Mutating a nanobody against small ribosomal subunit protein uS10

The target was small ribosomal subunit protein uS10: MQNQRIRIRLKAFDHRLIDQATAEIVETAKRTGAQVRGPIPLPTRKERFTVLISPHVNKDARDQYEIRTHLRLVDIVEPTEKTVDALMRLDLAAGVDVQISLG

The starting nanobody, numbered sequentially like the target, was: DVQLVESGGGLVQPGGSLRLSCAASGFIFSLYIMGWFRQAPGKEREFIGAIGAKKSITYYEVSEKGRFTISRDNSKNTLYLQMNSLRPEDTAVYYCAADKELKGLYEYDYWGQGTLVTVSS

This is the structural model for those sequences.
Amino acid sequence: MQNQRIRIRLKAFDHRLIDQATAEIVETAKRTGAQVRGPIPLPTRKERFTVLISPHVNKDARDQYEIRTHLRLVDIVEPTEKTVDALMRLDLAAGVDVQISLG
Amino acid sequence: DVQLVESGGGLVQPGGSLRLSCAASGFIFSLYIMGWFRQAPGKEREFIGAIGAKKSITYYEVSEKGRFTISRDNSKNTLYLQMNSLRPEDTAVYYCAADKELKGLYEYDYWGQGTLVTVSS
Repeated sequence: MQNQRIRIRLKAFDHRLIDQATAEIVETAKRTGAQVRGPIPLPTRKERFTVLISPHVNKDARDQYEIRTHLRLVDIVEPTEKTVDALMRLDLAAGVDVQISLG
Repeated sequence: DVQLVESGGGLVQPGGSLRLSCAASGFIFSLYIMGWFRQAPGKEREFIGAIGAKKSITYYEVSEKGRFTISRDNSKNTLYLQMNSLRPEDTAVYYCAADKELKGLYEYDYWGQGTLVTVSS
């Protein structure tokens, strides 16, 4: 059997959606007979934006917005021939992006 | 009749970029997993990767280190392959393929005729 791994990277703006998707991915991989390592939360990416209200005479009228991107990493060891196909057919919630690679 | 028609191939210099398209008709595109393959002269067909029907899940098998990106637009029934940092080794005929049933990731029901990409100085 090959010693190959597949690496699954998940990202989402909503931590509940990413945790649900991660759980579905782990469960599906286990059902196909693969071994799973993780999930490992990766550092959350934060992007801040400042919006000035016009006309503006007071700095306290500024609004600051923050967008957070949550990241998870799952490694699958010894995937079977059905493992990736089953993962590709999952119906995950909108707002979760999943990238699977041989790695 | 099911048709998959690739386009966007051509001659490009090393280091360049190219975006391939695959126009689909004759089936409900949003129900199919779509894949990209390539075949260089004298070599066996190589699986590049695939994208799930709902586009939130992508898989890449070829170790291209992030040079290739698969996407799809279900409103236009079109599959895309963005190729960056192209190398002479990427010269091949590129094929799109469509699969609805659970057969394994390498078995596809429908195939396009291919589009040639030549990477040469």

Every complex described here was modeled, and every binding outcome was predicted rather than measured.

The first design made the binder mutations T58M+G104Y. T58, in CDR2, formed backbone hydrogen bonds with target V98 and I100, while G104, in CDR3, grazed target D85. The design was predicted to bind more weakly than the start, which remained the running best. It could not be placed reliably on the target, perhaps because one of the larger side chains did not fit.

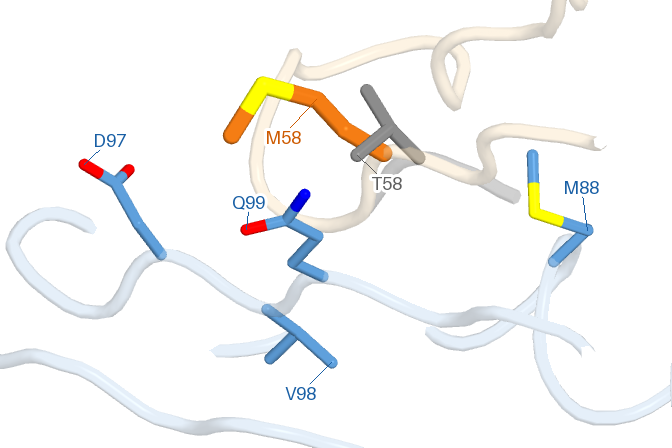
T58M near target M88 and D97 to Q99, with the old side chain gray, the new one orange and target residues blue. Here and below, any dashes link polar atoms that lie close in one sampled model; the text goes by what most predictions agree on, which may be fewer bonds.

In L31S+S56R, the original L31 had no lasting target contact, and S56 paired its backbone with target V98. Tighter binding was predicted, and this became the running best. R56 kept the pairing, packed against target A93 and A94, and hydrogen-bonded to the A93 backbone. S31 made no steady contact, so arginine's reach into this target loop was the likelier cause, though it was not tested alone.

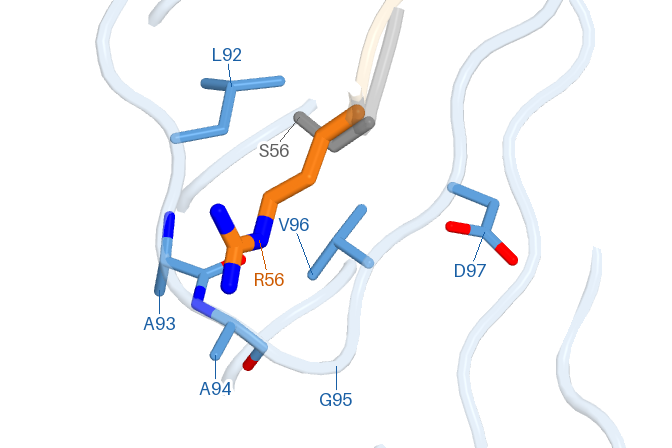
S56R beside target L92 to D97.

Next came I33H+I51W+T58H. I33 lay against target M88 and R89, I51 brushed M88, and T58 paired with the target strand. This design was predicted to bind far more weakly than the running best and was dropped. No dependable complex emerged. Polar histidine may have suited the M88 surface poorly, or the new rings may have crowded CDR2.

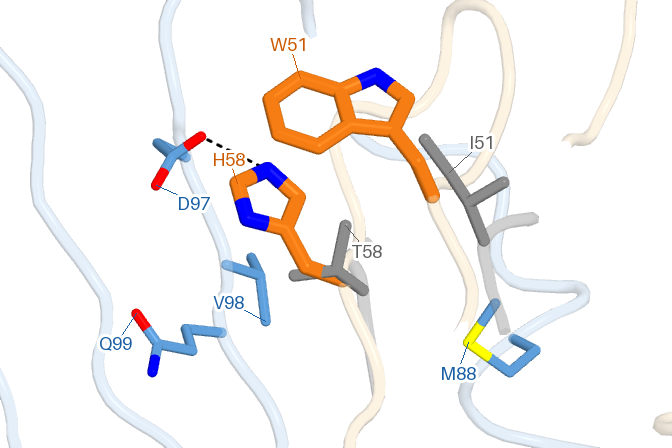
T58H and I51W near target M88 and D97 to Q99.

E101L+L102D changed two binder residues that met target R89, E101 through a backbone hydrogen bond and L102 through packing. Predicted binding was about the same, and the running best stood. L101 kept the bond, which needs no particular side chain, while D102 only grazed R89, suggesting that the leucine packing was dispensable.

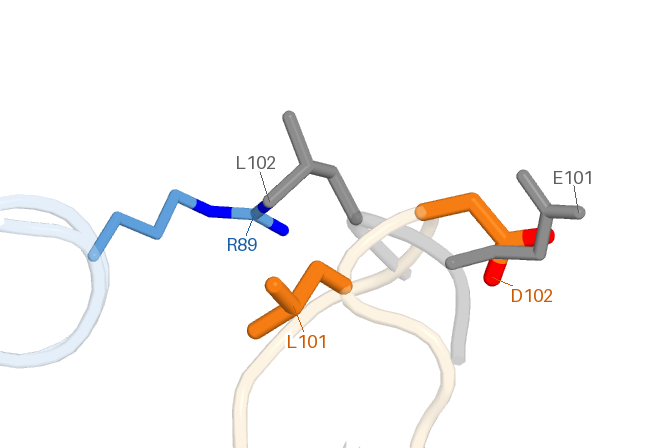
L102D and E101L at target R89, with the old binder laid onto the new pose.

R56N+Y106V replaced the arginine lying along target A93 and A94 and a tyrosine that skimmed target M1 and E81. The pair was predicted to bind more weakly and was set aside. Its position on the target was uncertain, but asparagine may have been too short to reproduce arginine's loop contacts.

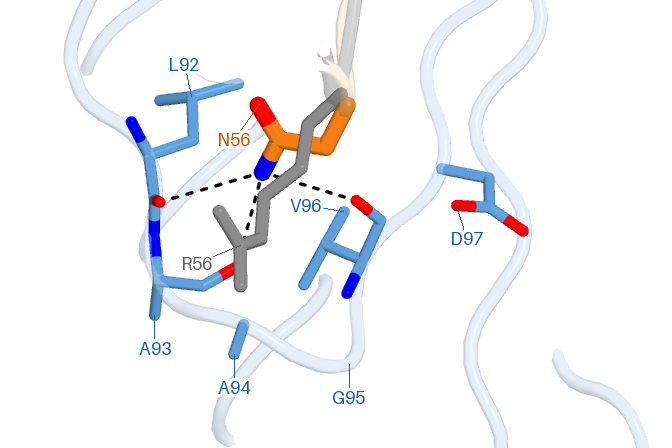
R56N beside target L92 to D97.

Before G52S+K100S, binder G52 had only marginal contact with target M88, as did K100 with target R89. The design was predicted to bind more tightly and became the running best. S52 now packed against M88, S100 remained marginal, and binder L102 lost its packing on R89. Serine plausibly filled a small gap beside M88, although removing a positive charge near R89 could also have helped.

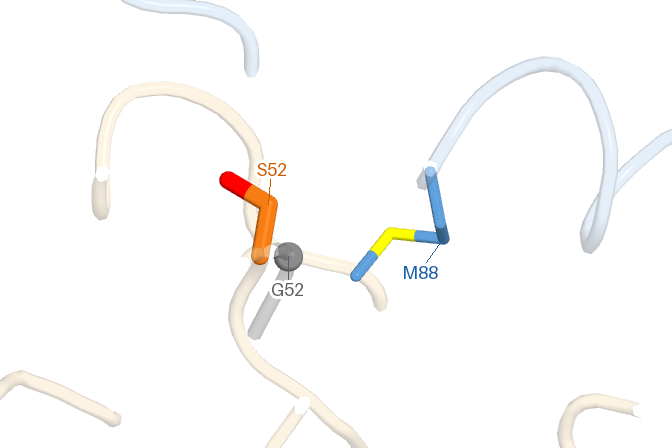
G52S next to target M88.

S52M+R56M+Y106S altered the serine against target M88, the arginine on the target loop, and a tyrosine then without steady contact. Much weaker binding was predicted, and none was kept. With no trustworthy placement, the cause was unclear; methionine may have overfilled position 52, and at 56 it could not donate arginine's side-chain hydrogen bond.

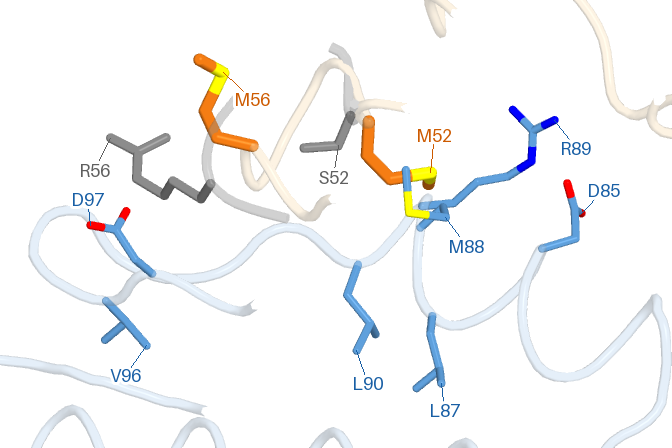
R56M and S52M laid onto the earlier design's pose, near target residues including M88, R89 and V96.

In E101L+K103R, the outgoing E101 rested against target R89, and K103 had no stable partner. This design was predicted to bind more weakly, leaving the running best unchanged. L101 still packed there, and both new residues bonded to R89 through their backbones, but binder I57 lost contact with target L90. Added hydrogen bonds were evidently no guarantee of improvement.

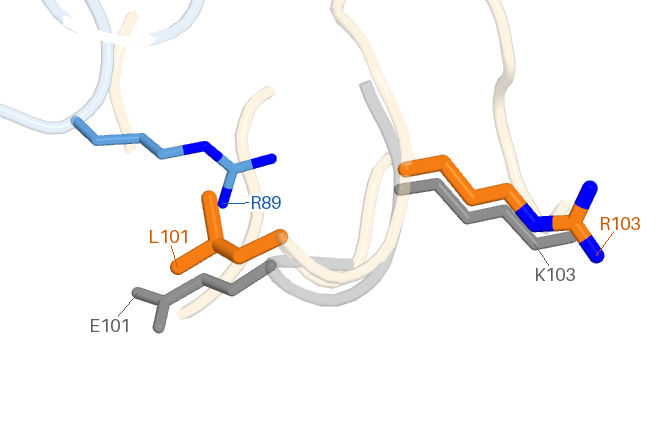
E101L and K103R near target R89.

I51V+K103S shortened an isoleucine that brushed target M88 and the same unengaged lysine. The design was predicted to bind about as tightly as the running best and was not adopted. V51 still brushed M88, the S103 backbone bonded to target R89, and binder L105 gained target D85, while binder I57 lost target L90. These shifts may have canceled out.

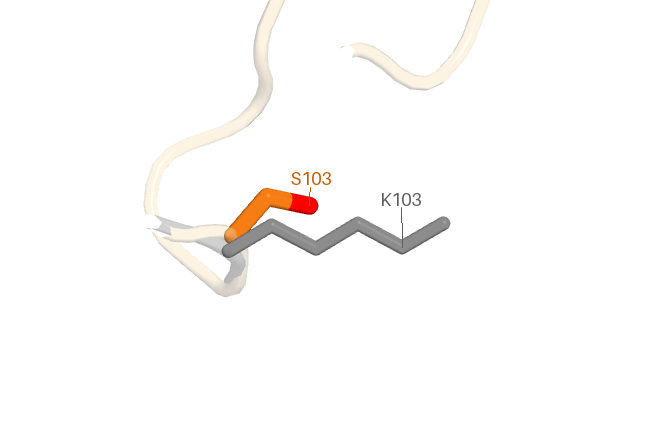
K103S, with no target residue close enough to draw.

R56V+I57M+G104T followed. R56 held the target loop, I57 nestled among target M88, L90, L92, V98 and I100, and G104 skimmed target D85 and R89. The prediction was weaker binding, so the design was discarded. V56 packed against target L92 and V96 but gave up A93 and A94, M57 missed L90, and binder S52 lost its M88 packing. T104 stayed peripheral. The new hydrophobic residues probably matched the surface less closely.

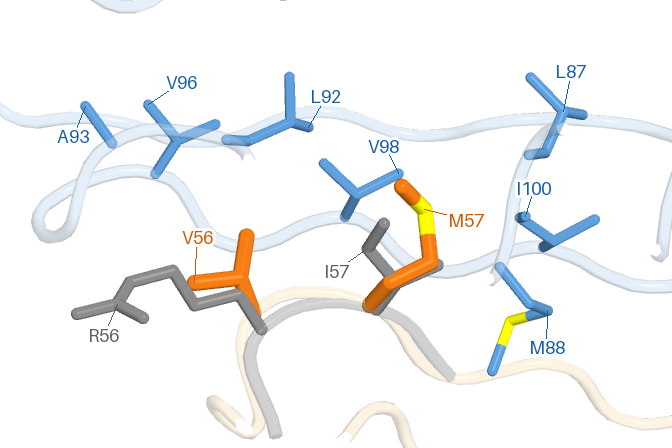
I57M and R56V among target residues including M88, L92, V96, V98 and I100.

R56I+T58W replaced two residues whose backbones paired with the target strand at V98 and, for T58, I100. The design was predicted to bind far more weakly and went no further. Modeling gave no convincing complex. Isoleucine could not supply arginine's hydrogen bond to the loop, and bulky tryptophan may have disturbed the pairing.

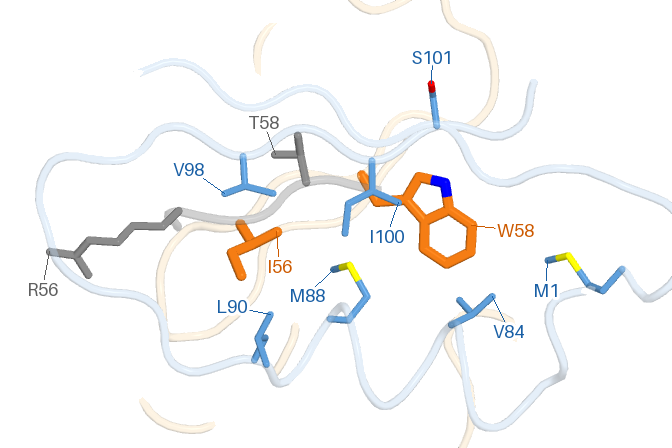
R56I and T58W near target residues including M88, V98 and I100.

K55G+K103R exchanged two lysines, neither in steady contact with the target. Predicted to bind more tightly, this design became the running best. G55 made no lasting contact and R103 only grazed target R89, but binder R56 gained a hydrogen bond to the backbone of target L92. Since K103R had also appeared in a losing design, glycine's flexibility beside R56 was a plausible, unproven explanation.

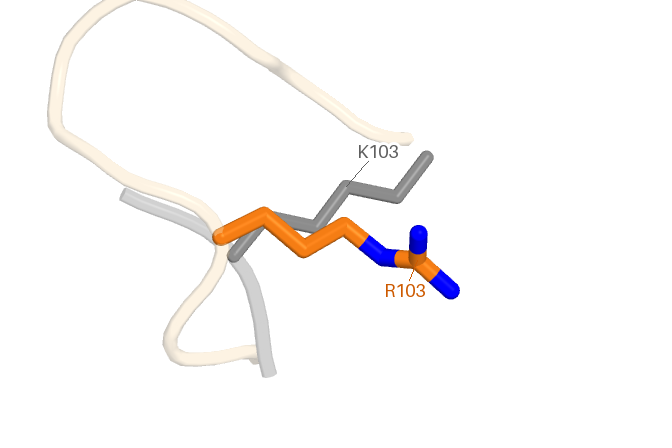
K103R, with no target residue within drawing range.

D99K+E101L+L102D changed three binder neighbors of target R89: D99 formed a salt bridge with it, E101 brushed it, and L102 packed against it. Binding was predicted to be tighter, and all three entered the running best. K99 bridged to target D85 instead, despite the like charge of R89 nearby, which L101 and D102 touched only lightly. Binder K54 gained a salt bridge with target D91, and binder L105 packed against target E81. E101L+L102D had been neutral in an earlier background, which pointed to the charge reversal at 99 as the likely cause.

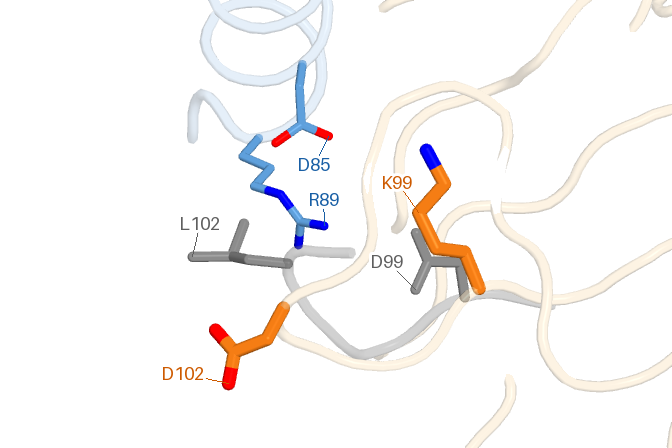
D99K and L102D near target D85 and R89.

I28T+S31D altered two CDR1 residues with no persistent target contact. Predicted binding hardly changed, and the running best was retained. Neither replacement engaged the target, so these positions probably lay outside the interface.

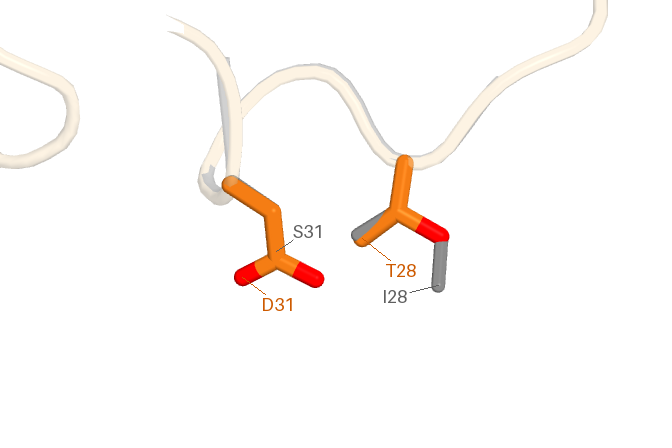
I28T and S31D, with no target residue near enough to show.

In Y59M+D102K, binder Y59 had covered target V84, M88, I100 and L102, while binder D102 grazed target R89. The design was predicted to bind about equally well and was not carried forward. M59 covered the same residues, suggesting that an aromatic ring was unnecessary. Backbone hydrogen bonds formed from binder K102 to R89 and from binder V62 to target L102. Possibly offsetting these, binder R103 lost its bond to R89, and binder L105 and Y106 left target E81.

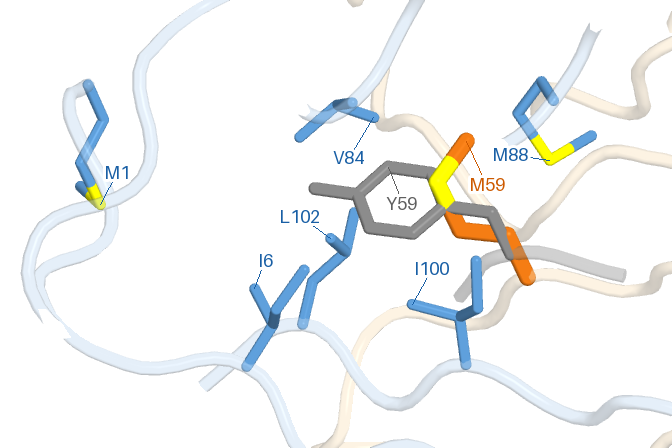
Y59M among target M1, I6, V84, M88, I100 and L102.

I28T+R56S+K99S replaced the noncontacting I28, the arginine engaging target L92 to A94, and the lysine bridging to target D85. This design was predicted to bind far more weakly and was rejected. T28 and S99 made no steady contact, and S56 kept only its backbone pairing with target V98. Binder S52 also lost target M88, which binder L105 gained, and packing on target E81 disappeared. Losing the loop contacts and salt bridge together probably explained the decline.

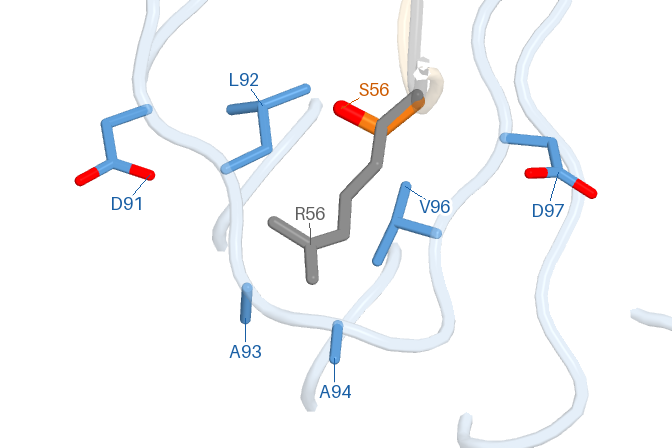
R56S beside target D91 to A94, V96 and D97.

The best design overall carried L31S+G52S+K55G+S56R+D99K+K100S+E101L+L102D+K103R. It was predicted to bind far more tightly than the start, with a confidently modeled interface.

Its sequence was: DVQLVESGGGLVQPGGSLRLSCAASGFIFSSYIMGWFRQAPGKEREFIGAISAKGRITYYEVSEKGRFTISRDNSKNTLYLQMNSLRPEDTAVYYCAAKSLDRGLYEYDYWGQGTLVTVSS

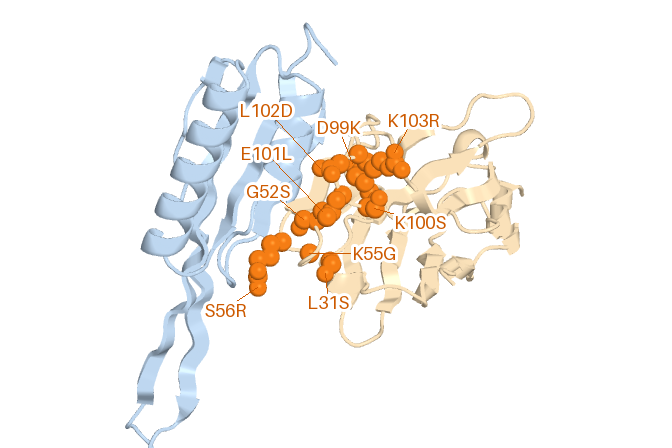
The final complex, with the target pale blue, the binder pale orange and side chains that differ from the start as orange spheres.

Against this target, the predictions favored a binder whose backbone at 56, 58 and 60 paired with the strand bearing target V98, I100 and L102. Around target M88, they favored hydrophobic binder residues at I33, I57 and Y59, where methionine also served, and a small serine at 52. Binder R56 reached the backbone of the target loop, binder K54 and K99 met the acidic target D91 and D85, and binder L105 and Y106 packed against the target helix at E81. Binder positions 28, 31 and 102 appeared tolerant. The predictions argued against replacing R56 or enlarging T58: every design that did either fared worse, although always in the company of other mutations.